Biochemist: A tryptophan sits among the helical, largely hydrophobic residues of this site on a BRO-N domain-containing protein from Rhodobacterales.

The target sequence is MTDQLKTFEAPALGNLKFTVWDREGEPWFIAKEVLKVLEYKTRSTHTILNYIDPEEKVKESIKSLSNSVPLLARHKMSAHHPHWFISESGLYKLIMRSNKPEAQQFQDWVTKVVLPAIRKDGG

The starting minibinder, 68 residues long, is MPERLSEKELAKIIRELAKKLDPESRRIILREVEIAEKTGNYRGLRFLLLIAIVIAFYAERRRERRRQ

How do they meet?

Structural biologist: Every structure and binding effect here is computed, not measured. That tryptophan, the target's Trp109, touches binder helices 2 and 3, and helix 3 supplies most of the interface. Each round edits the parent, meaning the best binder so far, and only predicted gains carry forward.

Biochemist: What does Arg46Met do?

Structural biologist: Predicted affinity falls. On helix 3, arginine forms a salt bridge with target Glu39 and a hydrogen bond to the Val37 backbone. Methionine still touches both residues but makes neither polar interaction, which probably explains the loss.

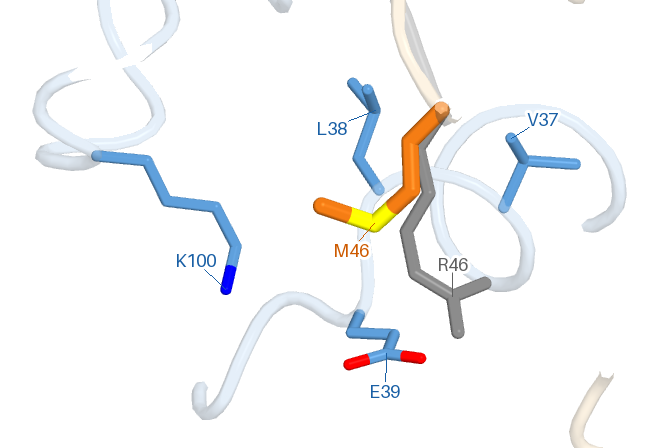
Arg46Met beside target Val37, Leu38 and Glu39, with the old side chain gray, the new one orange and target residues blue. The close-ups each come from a single predicted structure, whose polar contacts are dashed; the text follows the consensus of the predictions, so the two can differ.

Biochemist: And Glu32Thr + Arg43Asn + Leu45Val?

Structural biologist: That is expected to be a weaker binder. Thr32 on helix 2 gives up glutamate's hydrogen bond and packing with target Trp109, while Asn43 only grazes target Glu102, where arginine rests. Binder position 45 has no stable contact either way. The edits' effects cannot be separated.

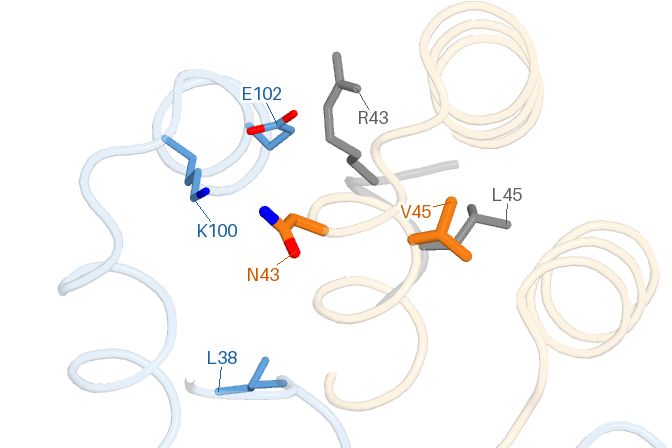
Arg43Asn + Leu45Val with target Leu38, Lys100 and Glu102.

Biochemist: What about Ile28Met?

Structural biologist: Predicted affinity is about level, so the parent stays. Both hydrophobic side chains reach from helix 2 to target Val113, suggesting some freedom of shape here.

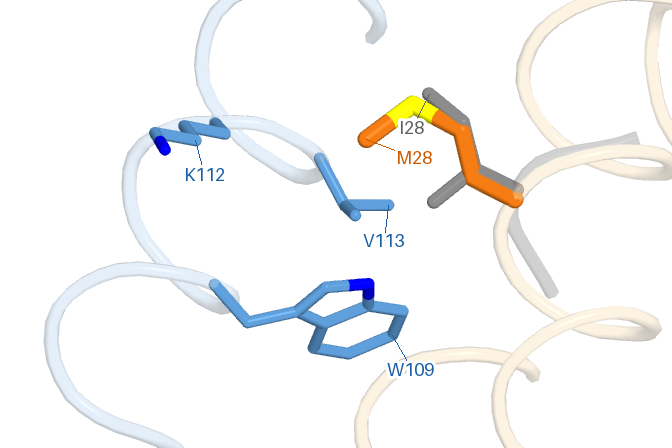
Ile28Met near target Trp109, Lys112 and Val113.

Biochemist: How does Met1Tyr + Arg46Val + Tyr58Ile fare?

Structural biologist: It is a large predicted loss, with no reliable placement of the binder. In the parent, Met1 has no lasting contact, Arg46 pairs with target Glu39, and Tyr58 hydrogen-bonds to target Glu88. Removing both polar anchors from helix 3 is a plausible cause.

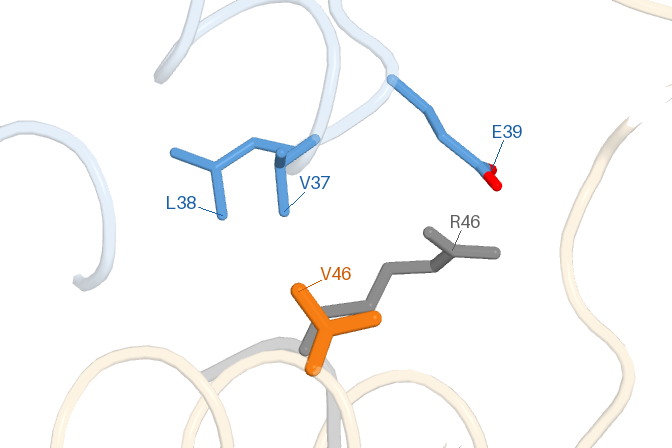
Arg46Val with target Val37, Leu38 and Glu39.

Biochemist: And Val54His?

Structural biologist: The prediction hardly moves, and the edit is dropped. Valine on helix 3 touches target Phe29. Histidine keeps that contact, reaches target Ile118 and hydrogen-bonds to Glu88 and Tyr92. The cost of burying a polar ring may cancel those additions.

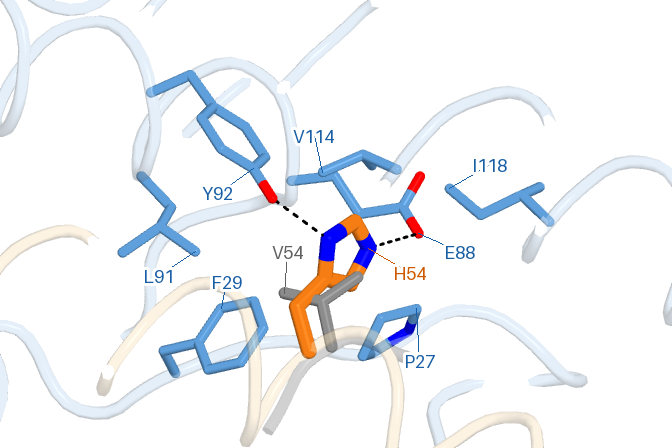
Val54His among target Phe29, Glu88, Tyr92 and Ile118.

Biochemist: What follows from Ile29Leu?

Structural biologist: Essentially no predicted change, so isoleucine stays. Leucine loses this helix 2 position's contact with target Val113, which apparently contributes little.

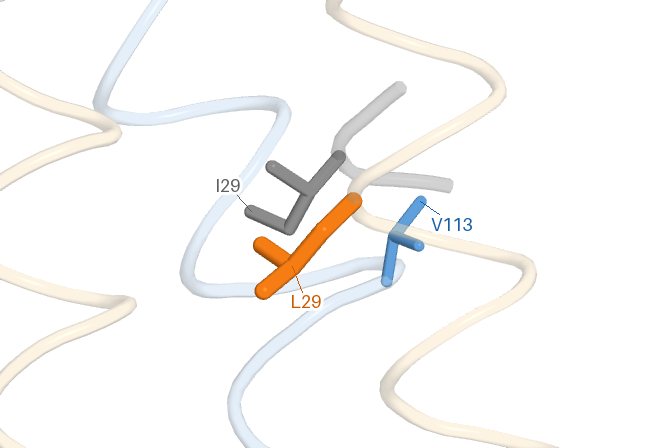
Ile29Leu beside target Val113.

Biochemist: What about Arg43Phe + Phe47Leu + Ile53Val?

Structural biologist: By the model, it is less likely to bind. Along helix 3, Phe43 adds contact with target Leu38 and Lys100, Leu47 loses target Leu38, and Val53 retains target Phe8 and Phe18. The smaller side chains at 47 and 53 may fill the hydrophobic surface less well, though no edit is isolated.

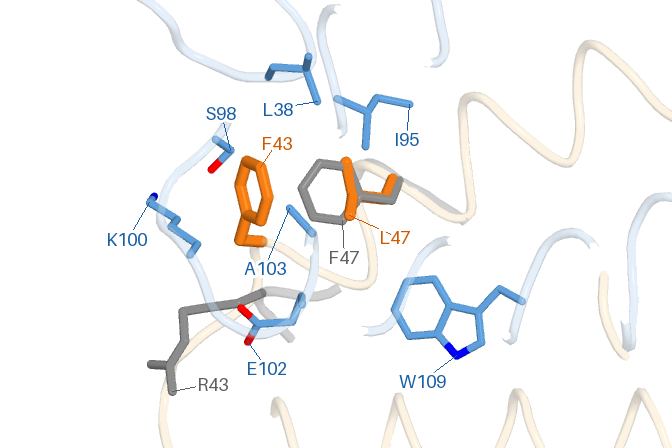
Arg43Phe + Phe47Leu near target Leu38, Ile95, Glu102 and Trp109.

Biochemist: And Ile13Gly?

Structural biologist: Predicted affinity rises, making this the parent. Isoleucine on helix 1 lies against target Ala10, Leu13 and Leu16, whereas glycine scarcely meets the target. Meanwhile, binder Glu16 gains a hydrogen bond to the target's Ala12 backbone, and binder Leu49 reaches target Leu13 and Phe18. Removing bulk perhaps lets the neighbors settle closer.

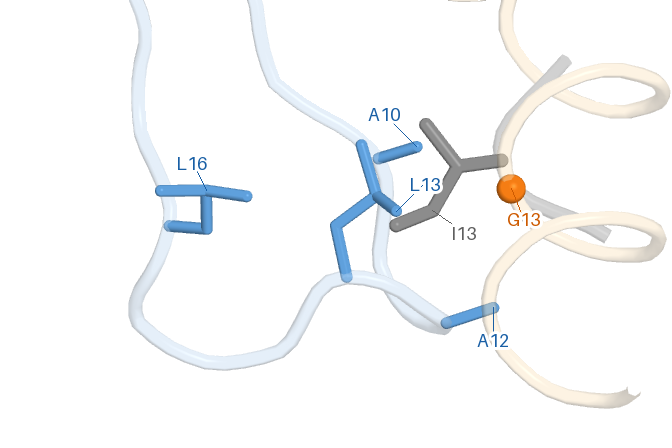
Ile13Gly with target Ala10, Ala12, Leu13 and Leu16.

Biochemist: What does Leu5Lys + Arg46Leu + Phe57Tyr give?

Structural biologist: A predicted loss. Lys5, in the opening loop, abandons leucine's contacts with target Leu13 and Leu16. Leu46 lacks arginine's salt bridge and backbone hydrogen bond, echoing the methionine result. Tyr57 adds a hydrogen bond to target Asp22, but any benefit seems outweighed.

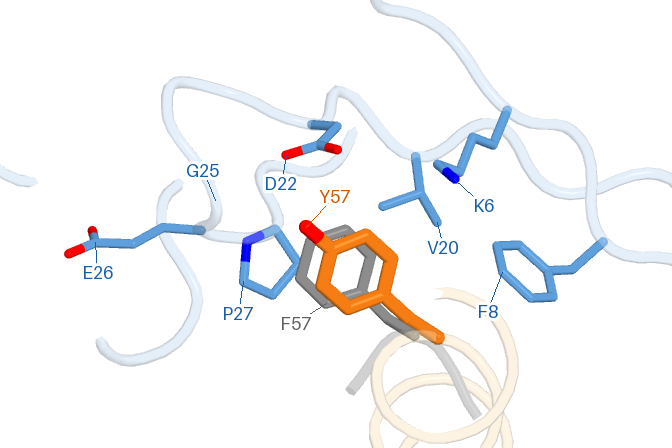
Phe57Tyr among target Lys6, Phe8, Val20 and Asp22.

Biochemist: And Gly44Ala + Phe57Ile + Tyr58Arg?

Structural biologist: Predicted affinity falls. On helix 3, position 44 remains marginal. Phe57 spreads across target Lys6, Phe8, Val20, Asp22 and Gly25 through Pro27, but isoleucine keeps only Phe8 and Val20. Arg58 trades tyrosine's packing and hydrogen bond for salt bridges to target Glu26, Glu88 and Asp121. Charge pairing may be a poor substitute for these rings.

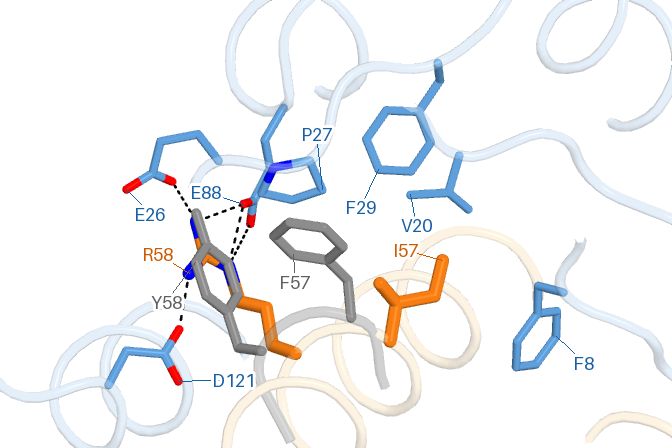
Phe57Ile + Tyr58Arg with target Phe8, Val20, Glu26, Glu88 and Asp121.

Biochemist: How about Leu17Asn?

Structural biologist: A weaker binder is expected. Leucine on helix 1 only brushes target Glu9, Ala10 and Leu13, and asparagine hydrogen-bonds to that Glu9's backbone. However, binder Leu5 loses target Leu13 and Leu16, so the cost may arise elsewhere.

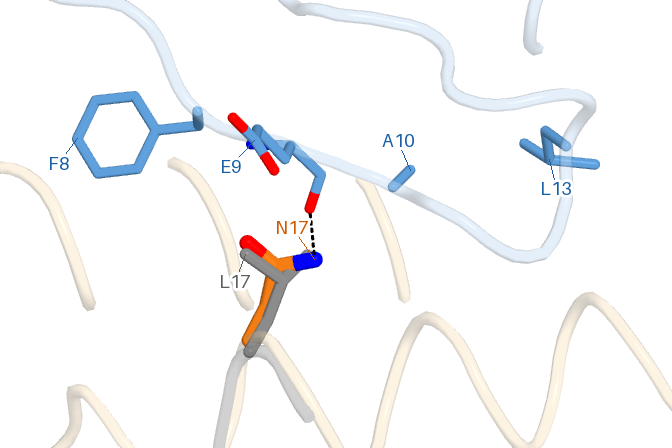
Leu17Asn near target Phe8, Glu9, Ala10 and Leu13.

Biochemist: And Tyr42Arg + Glu60Val?

Structural biologist: This round gives a predicted gain, and both helix 3 edits carry forward. Tyr42 has no stable partner, whereas arginine forms a salt bridge with target Glu39. Glu60 lies against target Lys6, while valine meets the Phe8 ring. Both changes look chemically complementary, and either could be responsible.

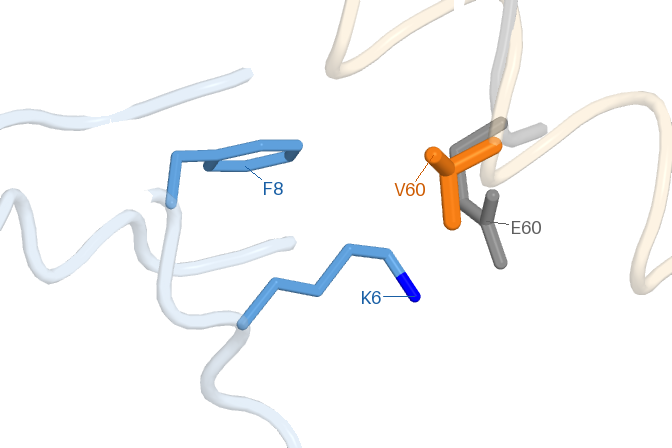
Glu60Val beside target Lys6 and Phe8.

Biochemist: What about Met1Ser + Arg43Lys + Ile55Phe?

Structural biologist: It is expected to be a stronger binder and becomes the parent. Phe55 on helix 3 keeps isoleucine's contacts with target Val114 and Ala117 and adds Ile118. Lys43 loses arginine's salt bridge to target Glu102, and binder position 1 stays unengaged. Broader hydrophobic coverage is a reasonable explanation, although Phe55 is never tried alone.

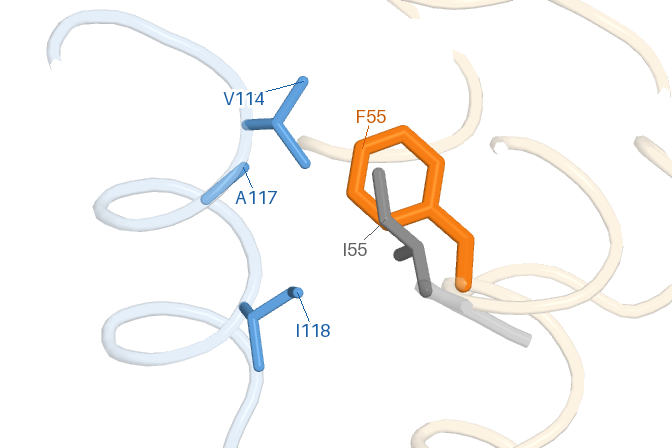
Ile55Phe with target Val114, Ala117 and Ile118.

Biochemist: And Glu16Asn + Glu64Arg?

Structural biologist: Predicted affinity falls sharply. The shorter Asn16 on helix 1 loses glutamate's packing along target Ala10 through Ala12, and its backbone hydrogen bond. On helix 3, Arg64 replaces a salt bridge to target Lys6 with neighboring positive charges. Both could hurt.

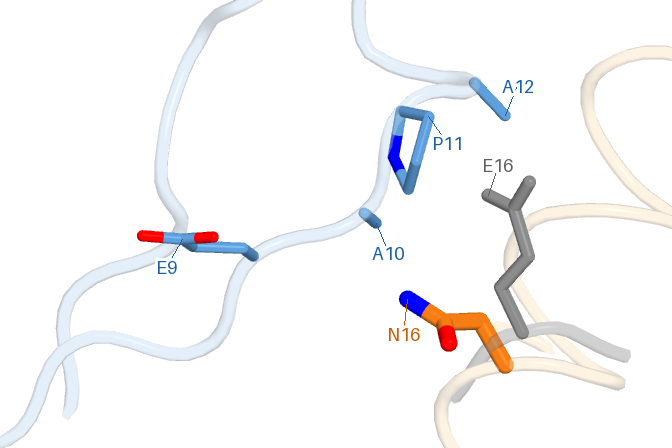
Glu16Asn near target Glu9, Ala10, Pro11 and Ala12.

Biochemist: How does Leu50Met + Phe57His fare?

Structural biologist: The model finds it far less likely to bind and gives no trustworthy arrangement. The parent's Leu50 nestles among target Val34, Val37, Leu38, Leu91 and Ile95. Flexible methionine might fit there poorly, and polar histidine might not replace Phe57's broad packing, but no new contacts are available to confirm either idea.

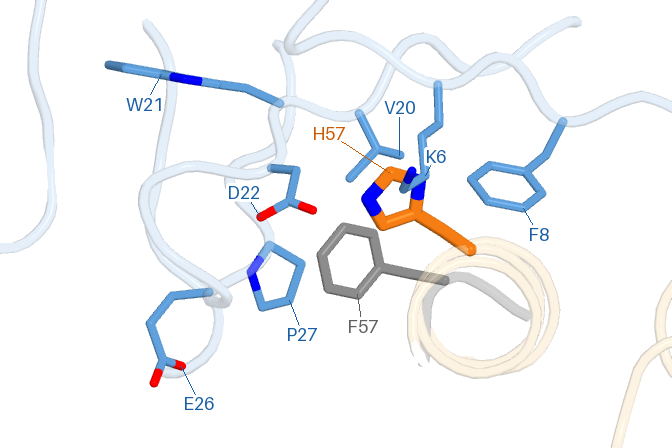
Phe57His, overlaid on the parent's pose, with target Lys6, Phe8, Val20 and Pro27.

Biochemist: And Glu9Lys + Leu49Arg?

Structural biologist: A large predicted loss. Binder position 9, on helix 1, only skims the target with either residue. Leu49 on helix 3 contacts target Leu13, Phe18 and Val37, while arginine exchanges Phe18 for Leu16. A charge in that hydrophobic patch is the likelier problem, though its effect is not isolated.

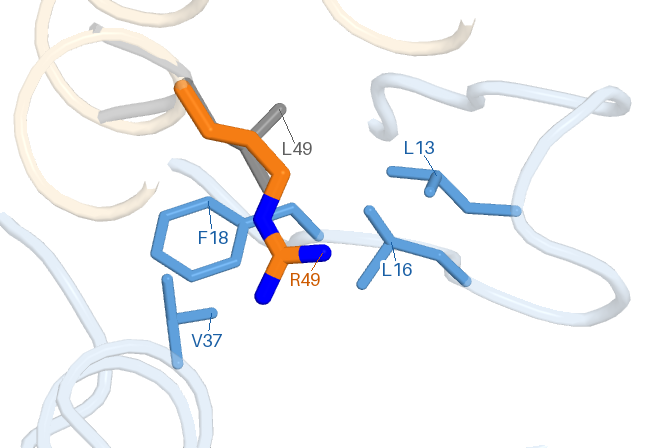
Leu49Arg among target Leu13, Leu16, Phe18 and Val37.

Biochemist: Which design comes out best?

Structural biologist: The one carrying Met1Ser + Ile13Gly + Tyr42Arg + Arg43Lys + Ile55Phe + Glu60Val. It is expected to be a much stronger binder than the start, with a confidently modelled interface.

Its sequence is SPERLSEKELAKGIRELAKKLDPESRRIILREVEIAEKTGNRKGLRFLLLIAIVFAFYAVRRRERRRQ

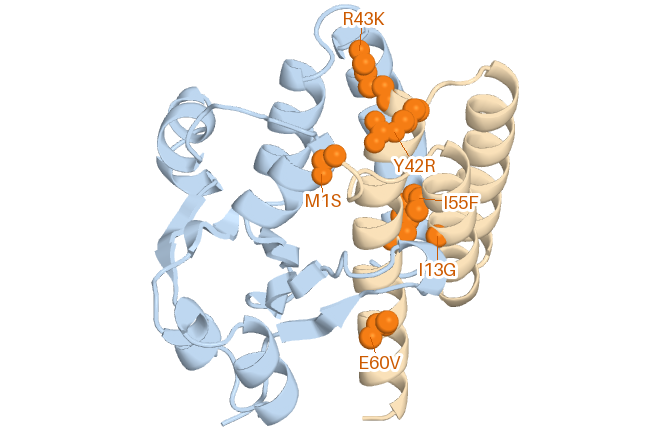
The final complex, with the target pale blue, the binder pale orange and side chains that differ from the start as orange spheres.

Biochemist: So what does this target want from a binder?

Structural biologist: The predictions favor a hydrophobic face on helix 3: leucines at 49 and 50, and aromatic rings at 47, 55, 57 and 58. Around it, they favor matched polar partners, with binder Arg42 and Arg46 at target Glu39, binder Glu64 at target Lys6, and binder Glu16 at the target's Ala12 backbone. Single edits support arginine at 46, glycine at 13 and leucine at 17, while the other preferences rest on contacts and combined edits. Binder positions 28, 29 and 54 tolerate the substitutions tried.

The predictions argue against stripping Arg46 of its polar group, shrinking the aromatic residues, putting charge at 49 or placing a positive residue beside target Lys6. An added hydrogen bond or salt bridge does not by itself ensure a predicted gain, especially when packing is lost with it.